The starting design is a 65-residue helical minibinder that lies against alkyl hydroperoxide reductase from Betaproteobacteria.

The target sequence: MLAASAFKGKPLLLNFWATWCPPCVEELPLIDNFFLQNKAKGWQVLALAVDQAAPVTRFLTQSPLSFSVALAGFPGVEVSKSLGNSSGALPFTVVFGSSGHVLHRKMGKLTADDLGVWVSLPV

The starting binder: SSIKERYLRQLKKLVKRSKTPTPDIIAMIILVAMLFSDDPEEAEFAERELEEDFPEFRRLVEEEQ

Predicted structure:
Amino acid sequence: MLAASAFKGKPLLLNFWATWCPPCVEELPLIDNFFLQNKAKGWQVLALAVDQAAPVTRFLTQSPLSFSVALAGFPGVEVSKSLGNSSGALPFTVVFGSSGHVLHRKMGKLTADDLGVWVSLPV
Amino acid sequence: SSIKERYLRQLKKLVKRSKTPTPDIIAMIILVAMLFSDDPEEAEFAERELEEDFPEFRRLVEEEQ
């Protein structure tokens, strides 16, 4: 499960999503692929669901992911705004470098090109 | 207001003041978000972690006017 206090010098991709958000769901396989390809390099991935436990559990039972998922409830939109999601819309992704600096933000659906560029840059 | 709402307000202030998030701030962001989970085990875990790992942050929340 999540060990939030364990971010110790490793890059983190933090994704805000929901089961009721079609573009969020559409990008999850891309993020899963990214995680599997880069976890050996120390990349961590966490998806925060702006959602409820039951629909998220049902979704993950049918569509398992390799990275950690935690529930943030619907007020998680406000948390995403504090990280620079000015619109408050989903999906929203933030990449933190090994020092905790925000390296990248993306409002909206990720592309393979986004992730390819991000992984090529210093962390 | 509830403890979790106070945590959220104090988190917003902390993040606004910080130019560069630290690993501690990232952990606080995640844990505060989890306080709003409708899974009581997850919400209680998050509150316990915030109290245990970030007691100074908890104190700011308790001192909120």
């Amino acid at each position: 499960m999540l060990a939030a206090s364990a971010f110790k010098g490793k890059p983190l991709l933090l994704n805000f999503w929901a089961t009721w958000c079609p573009p969020c769901v559409e990008e999850l396989p891309l993020i899963d692929n990214f995680f599997l390809q880069n976890k050996a390099k120390g990349w961590q991935v966490l998806a925060l669901a702006v959602d409820q436990a039951a629909p998220v559990t049902r979704f993950l039972t049918q569509s398992p992911l390799s990275f950690s998922v935690a529930l943030a409830g619907f007020p998680g939109v406000e948390v995403s705004k504090s990280l620079g999601n000015s619109s408050g819309a989903l999906p929203f992704t933030v990449v933190f470098g090994s020092s905790g600096h925000v390296l990248h933000r993306k409002m909206g659906k990720l592309t393979a090109d986004d992730l390819g560029v991000w992984v090529s840059l210093p962390v | 207001s509830s403890i979790k709402e106070r945590y959220l307000r104090q988190l917003k202030k902390l993040v606004k003041r910080s130019k560069t998030p630290t690993p501690d701030i990232i952990a606080m962001i995640i844990l505060v978000a989890m306080l709003f989970s409708d899974d009581p085990e997850e919400a209680e875990f998050a509150e316990r972690e915030l109290e245990e790992d970030f007691p100074e942050f908890r104190r700011l929340v308790e001192e909120e006017q």

The binder's second helix supplies most of the nonpolar contact: Ile26 rests on target Phe96, Ile29 on target Leu83, Ile30 on target Phe7 and Leu46, and Met34 on target Leu2 and Ala70. From the first helix, Leu8 and Lys12 meet target Glu78. The loops flanking the second helix also touch the target, as does Glu42 in the third helix.

All structures and outcomes here are computed, so each change in binding is a prediction rather than a measurement. Each mutant is compared with the baseline, the best design up to that point.

## Positions 21 and 40

What happens with isoleucine in place of Pro21 and glutamate in place of Pro40? The pair brings a predicted gain and becomes the baseline. In the loop, Ile21 keeps proline's contact with target Phe96 but not with target Val102, and binder Ile26 leaves target Gly100. Position 40, in the third helix, has no lasting partner before or after. These contacts do not explain the gain, and neither substitution can be credited alone.

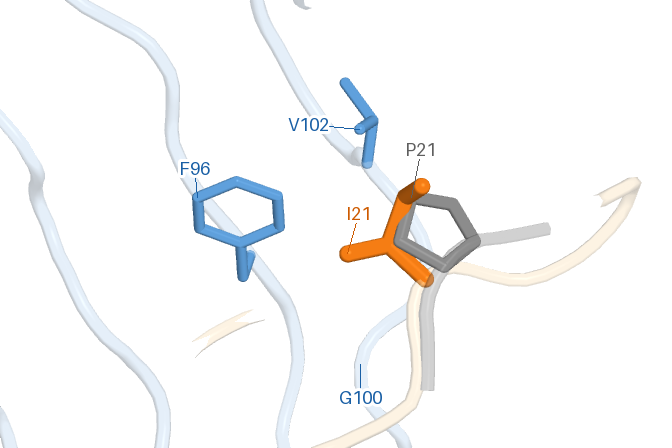
Isoleucine (orange) in place of Pro21 (gray), with target Phe96, Gly100 and Val102 in blue. Here and below, any dashes link polar atoms that lie close in one sampled model; the text counts only contacts that most of the models share.

## Positions 8 and 21

How does the binder fare with histidine in place of Leu8 and methionine in place of Ile21? It takes a predicted loss, and the baseline stands. His8 still lies against target Glu78, but binder Lys12 loses its salt bridge to that residue. Met21 stays on target Phe96 and adds a backbone hydrogen bond to target Gly100. The broken charge pair may outweigh the new bond, though the two substitutions cannot be separated here.

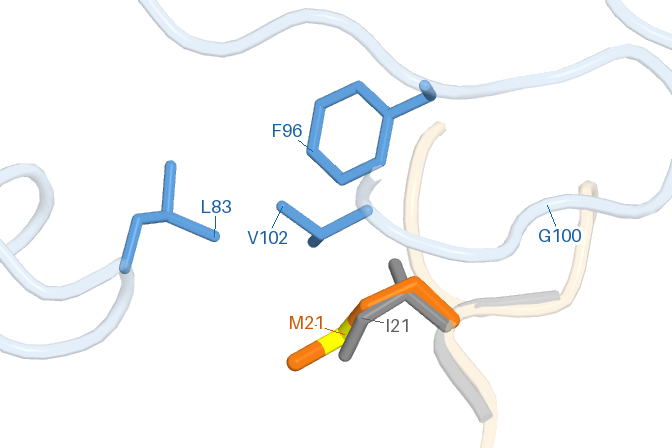
Methionine in place of Ile21, with target Leu83, Phe96, Gly100 and Val102.

## Positions 20 and 42

What about valine in place of Thr20, together with methionine in place of Glu42? The result is a predicted loss, so neither is kept. Thr20 hydrogen-bonds to target His101, and Glu42 to the backbone of target Leu71. Their nonpolar replacements touch the same partners without those bonds, suggesting that polar chemistry matters at one or both sites.

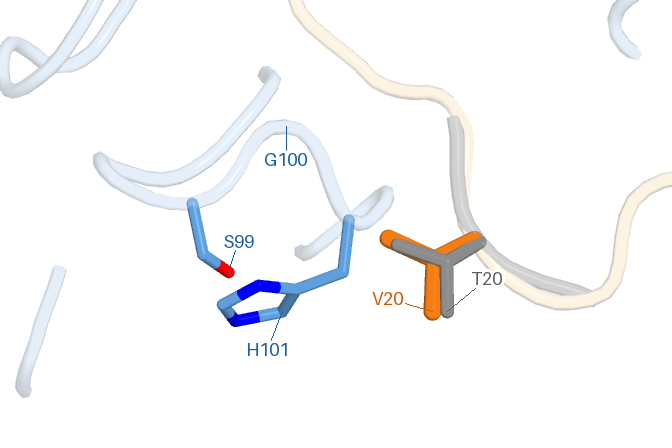
Valine in place of Thr20, near target Ser99, Gly100 and His101.

## Position 45

What does glutamate in place of Phe45 do? It produces a large predicted gain and is carried forward. This third-helix position trades contact with target Leu2 for target Met1. Elsewhere, Ile21 gains a backbone hydrogen bond with target His101, Ile26 returns to target Gly100, and Ile30 exchanges target Phe7 for target Ala4. Binder Ala27 and Ala33 lose touch with target Ala4 and Ala72, respectively.

A flexible, charged side chain may suit the start of the target chain better than a bulky ring, letting the second helix settle differently. With so much adjusting at once, no single contact accounts for the gain.

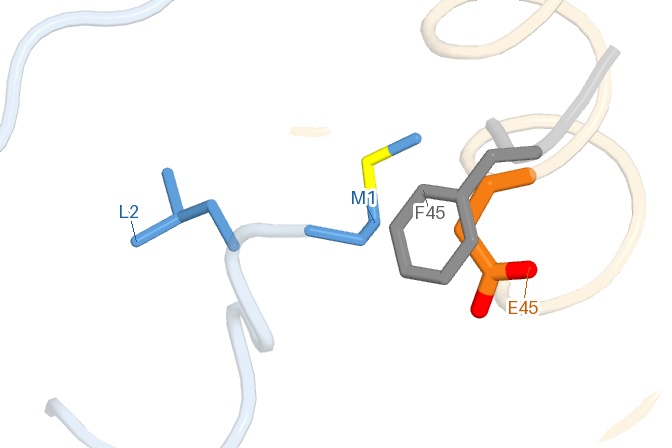
Glutamate in place of Phe45, beside target Met1 and Leu2.

## Position 37

Does alanine in place of Ser37 help or hurt? It causes a large predicted loss, and serine stays. Ser37 sits against target Leu71, in the loop after the second helix, whereas the mutant cannot be placed reliably on the target. Since only a hydroxyl is removed, that group may help shape the loop, although it shows no hydrogen bond to the target.

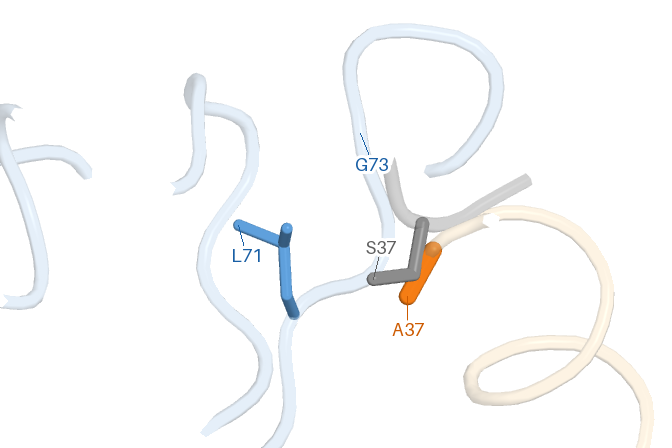
Alanine in place of Ser37, with target Leu71 and Gly73.

## Position 24

What follows from serine in place of Asp24? A large predicted loss follows, leaving the baseline unchanged. Early in the second helix, Asp24 forms a salt bridge with target Lys8, while the shorter, neutral serine only grazes target Ala4. Binder Ile30 and Leu31 come away from that alanine, and Ile21 loses its backbone bond to target His101. The charge pair plausibly holds this end of the helix in position.

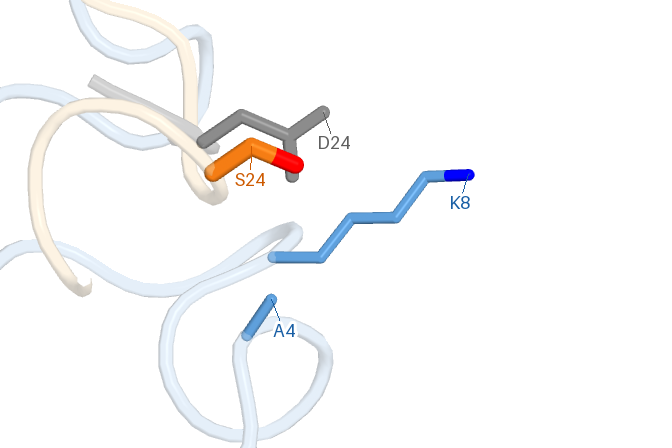
Serine in place of Asp24, with target Ala4 and Lys8.

## Position 30

How is methionine in place of Ile30 received? This mutant shows a large predicted loss and is set aside. Ile30 reaches from the middle of the second helix to target Ala4 and Leu46. With methionine, no dependable arrangement of the complex emerges. Both residues are hydrophobic, so the site probably depends on isoleucine's compact, branched shape.

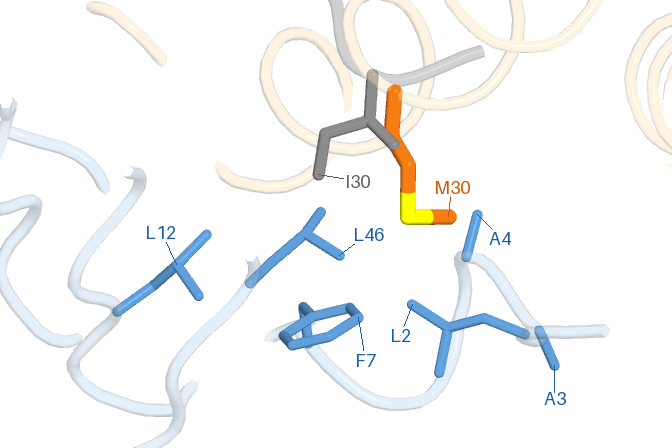
Methionine in place of Ile30, among target Leu2, Ala4, Phe7, Leu12 and Leu46.

## Position 8

What does histidine in place of Leu8 do by itself? The predicted loss is large, and leucine remains. Leu8 leans on target Glu78, but the mutant's position on the target is uncertain. Glutamate has a nonpolar stem beneath its charge, which leucine may cover better than a polar ring can. Histidine could therefore have contributed to the earlier loss alongside Met21, though that baseline was different.

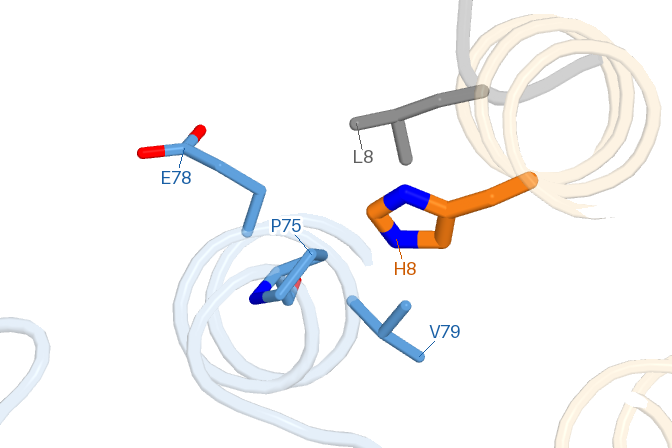
Histidine in place of Leu8, near target Pro75, Glu78 and Val79.

## Position 38

Where does phenylalanine in place of Asp38 lead? It leads to a large predicted loss and is dropped. The loop residue Asp38 touches target Gln52 and hydrogen-bonds to the backbone of target Ala53. No trustworthy binding mode is found for the mutant. A phenyl ring cannot supply a carboxylate's hydrogen bond and needs more room, and either difference could matter.

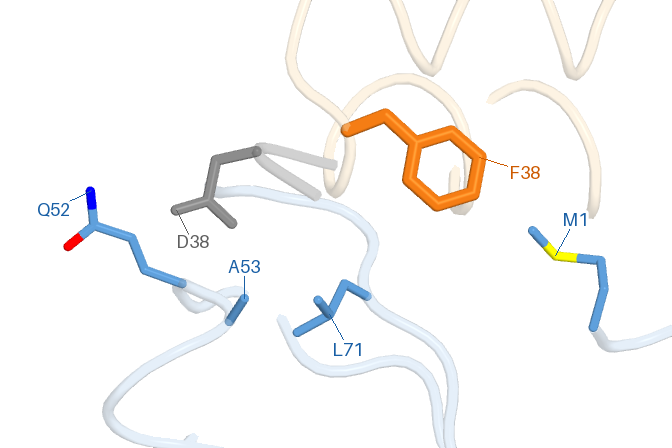
Phenylalanine in place of Asp38, overlaid on the earlier design's pose, with target Met1, Gln52, Ala53 and Leu71.

## Position 20

And valine in place of Thr20, with Glu42 left alone? That gives a predicted loss, so threonine is retained. Both side chains touch target His101, but with valine, Ile21 loses its backbone bond to that histidine and Ile30 leaves target Ala4. Thr20 has no hydrogen bond to the target in this baseline, so losing such a bond cannot explain both valine mutants. The hydroxyl may instead favor a useful loop shape.

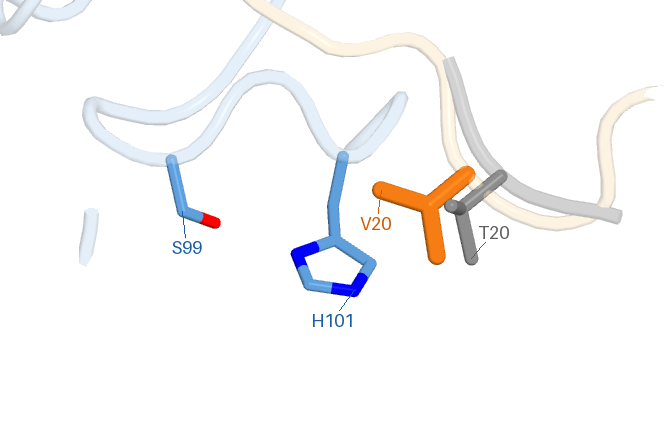
Valine in place of Thr20, beside target Ser99 and His101.

## Position 30 again

How does phenylalanine in place of Ile30 compare with the baseline? It incurs a large predicted loss, and isoleucine stays. The fit against target Ala4 and Leu46 gives way to a complex too uncertain to interpret. Flexible methionine and bulky phenylalanine both fare badly, which supports the inference that shape counts here as well as hydrophobicity.

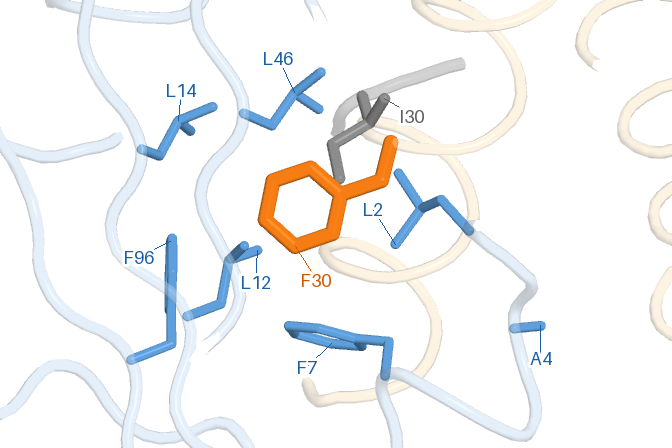
Phenylalanine in place of Ile30, among target Ala4, Phe7, Leu14, Leu46 and Phe96.

## Position 21

What comes of proline in place of Ile21, restoring the starting residue? A large predicted gain makes this the new baseline. Pro21 lies against target Gly100 and His101, giving up isoleucine's backbone bond and its contact with target Phe96. Binder Leu8 now reaches target Val79, Ile26 target Phe7, and Ala27 target Ala4, while Val15 leaves target Ser82 and Thr20 leaves target His101.

Proline restricts the backbone and may hold the loop so that both helices seat better. The first mutant's gain might then have come from Glu40, or the preference at position 21 might have changed once Glu45 arrived. These mutants do not distinguish the two explanations.

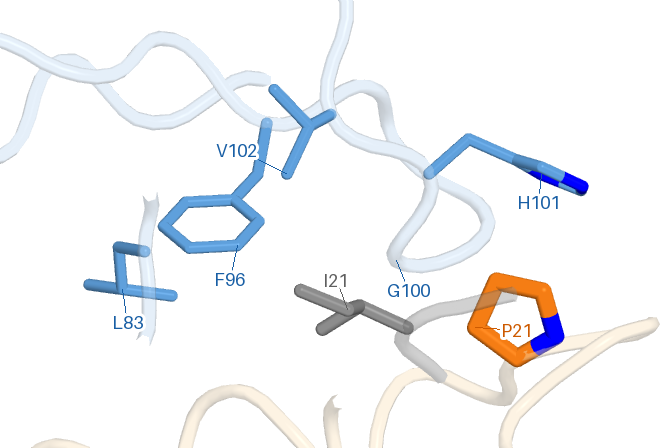
Proline in place of Ile21, with target Phe96, Gly100, His101 and Val102.

## Position 36

What is the effect of tryptophan in place of Phe36? It is a predicted loss, and the baseline holds. At the end of the second helix, either ring rests on target Pro75. The larger one finds no additional partner, and binder Ile26 loses target Phe7. Extra bulk at one end may disturb packing farther along the helix.

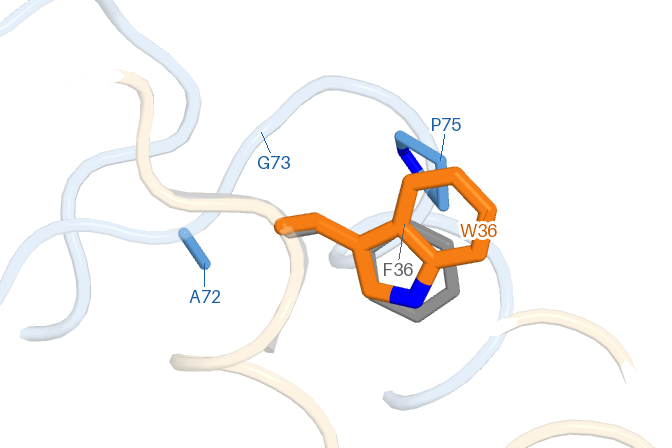
Tryptophan in place of Phe36, near target Ala72, Gly73 and Pro75.

## Position 8 again

Which way does serine in place of Leu8 move the design? The move is a large predicted loss, so leucine is kept. Leu8 now spans target Glu78 and Val79, while the mutant has no well-defined placement. Small, polar serine probably cannot cover that surface. Taken with histidine, it suggests a need for a sizeable nonpolar side chain.

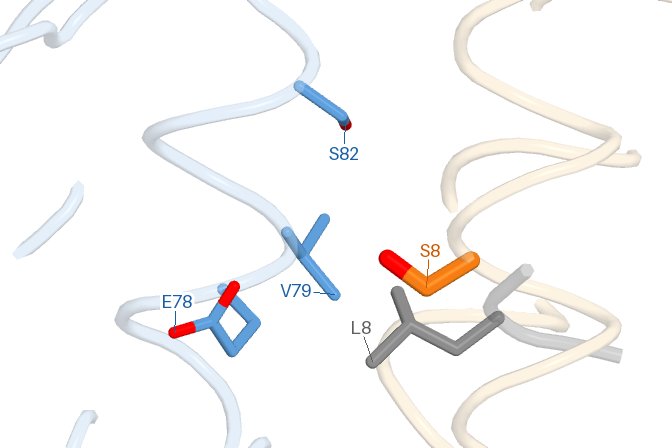
Serine in place of Leu8, with target Glu78, Val79 and Ser82.

## Positions 29 and 64

What do threonine in place of Ile29 and aspartate in place of Glu64 yield together? They yield a predicted loss and are not adopted. Ile29 touches target Leu83 and Phe96, but Thr29 reaches only the leucine. Binder Leu8 loses target Val79 and Pro21 loses both its partners, although Thr20 regains target His101. Position 64, in the tail, makes no persistent contact either way. The smaller, more polar residue at 29 is the likelier cause, but it is not tested alone.

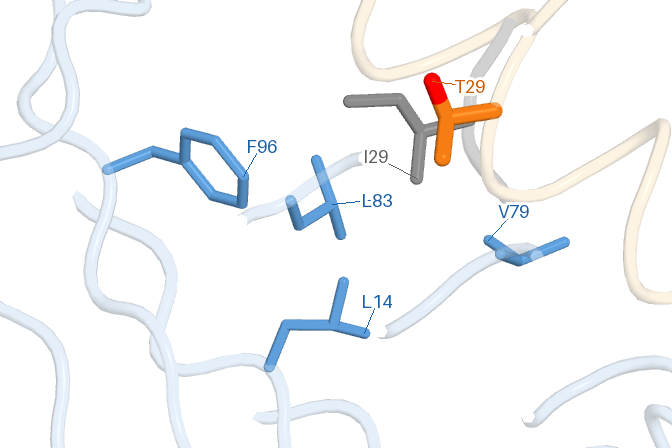
Threonine in place of Ile29, among target Leu14, Val79, Leu83 and Phe96.

## Position 37 again

What happens with arginine in place of Ser37? There is a large predicted loss, and serine remains. Arg37 finds no stable partner to replace target Leu71, and the binder shifts. Packing is lost between Leu8 and target Val79, Lys12 and target Glu78, and Pro21 and target Gly100. Since alanine also fares badly, this site seems to need a residue that is both small and polar.

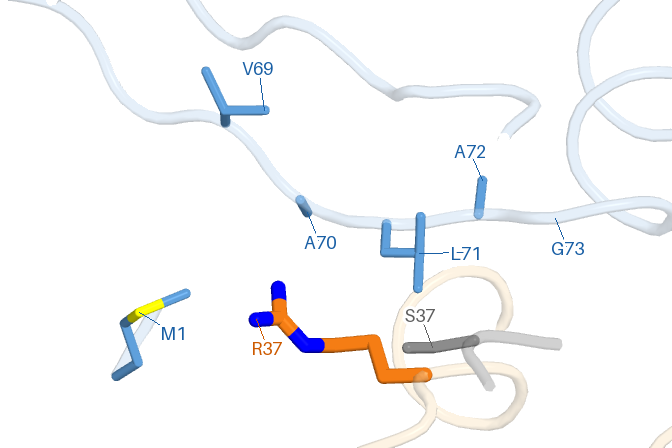
Arginine in place of Ser37, near target Met1, Ala70, Leu71 and Ala72.

## What the target favors

The best design overall is the baseline with Pro21 restored: SSIKERYLRQLKKLVKRSKTPTPDIIAMIILVAMLFSDDEEEAEEAERELEEDFPEFRRLVEEEQ

It differs from the start only by glutamate in place of Pro40 and of Phe45. It shows a large predicted gain over that design, and its interface is modelled with confidence.

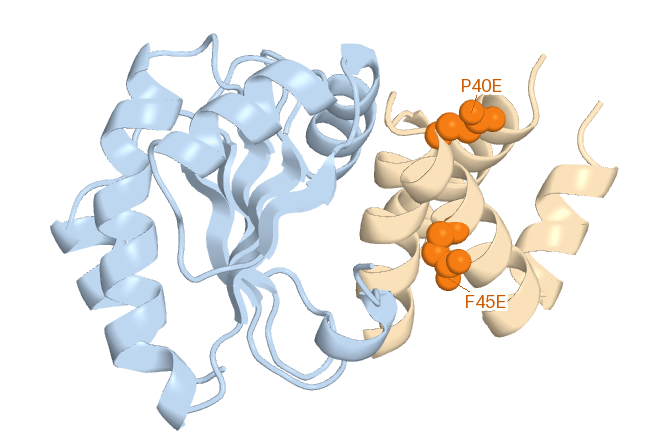
The final complex, with the target pale blue, the binder pale orange and the changed side chains, Glu40 and Glu45, as orange spheres.

The predictions favor a closely fitted hydrophobic face on the second helix. Binder Ile26, Ile29, Ile30 and Met34 cover a patch that includes target Leu2, Phe7, Leu46, Leu83 and Phe96. Position 30 prefers isoleucine to a longer or aromatic side chain, and position 36 prefers phenylalanine to tryptophan against target Pro75. On the first helix, Leu8 suits target Glu78 and Val79, with Lys12 supplying a salt bridge beside it.

Around that face, they favor specific polar residues: Asp24 opposite target Lys8, Ser37 against target Leu71, and Asp38 bonded to the target backbone. Glu42 makes a similar bond, though its worth is not isolated. Glu45 is preferred to phenylalanine near target Met1, and in this setting Thr20 and Pro21 suit the loop near target His101.

The predictions argue against adding bulk to the fitted face, putting polar residues at position 8, and stripping the surrounding hydroxyls and charges. None of the mutants that swap these polar groups for nonpolar ones improves predicted binding.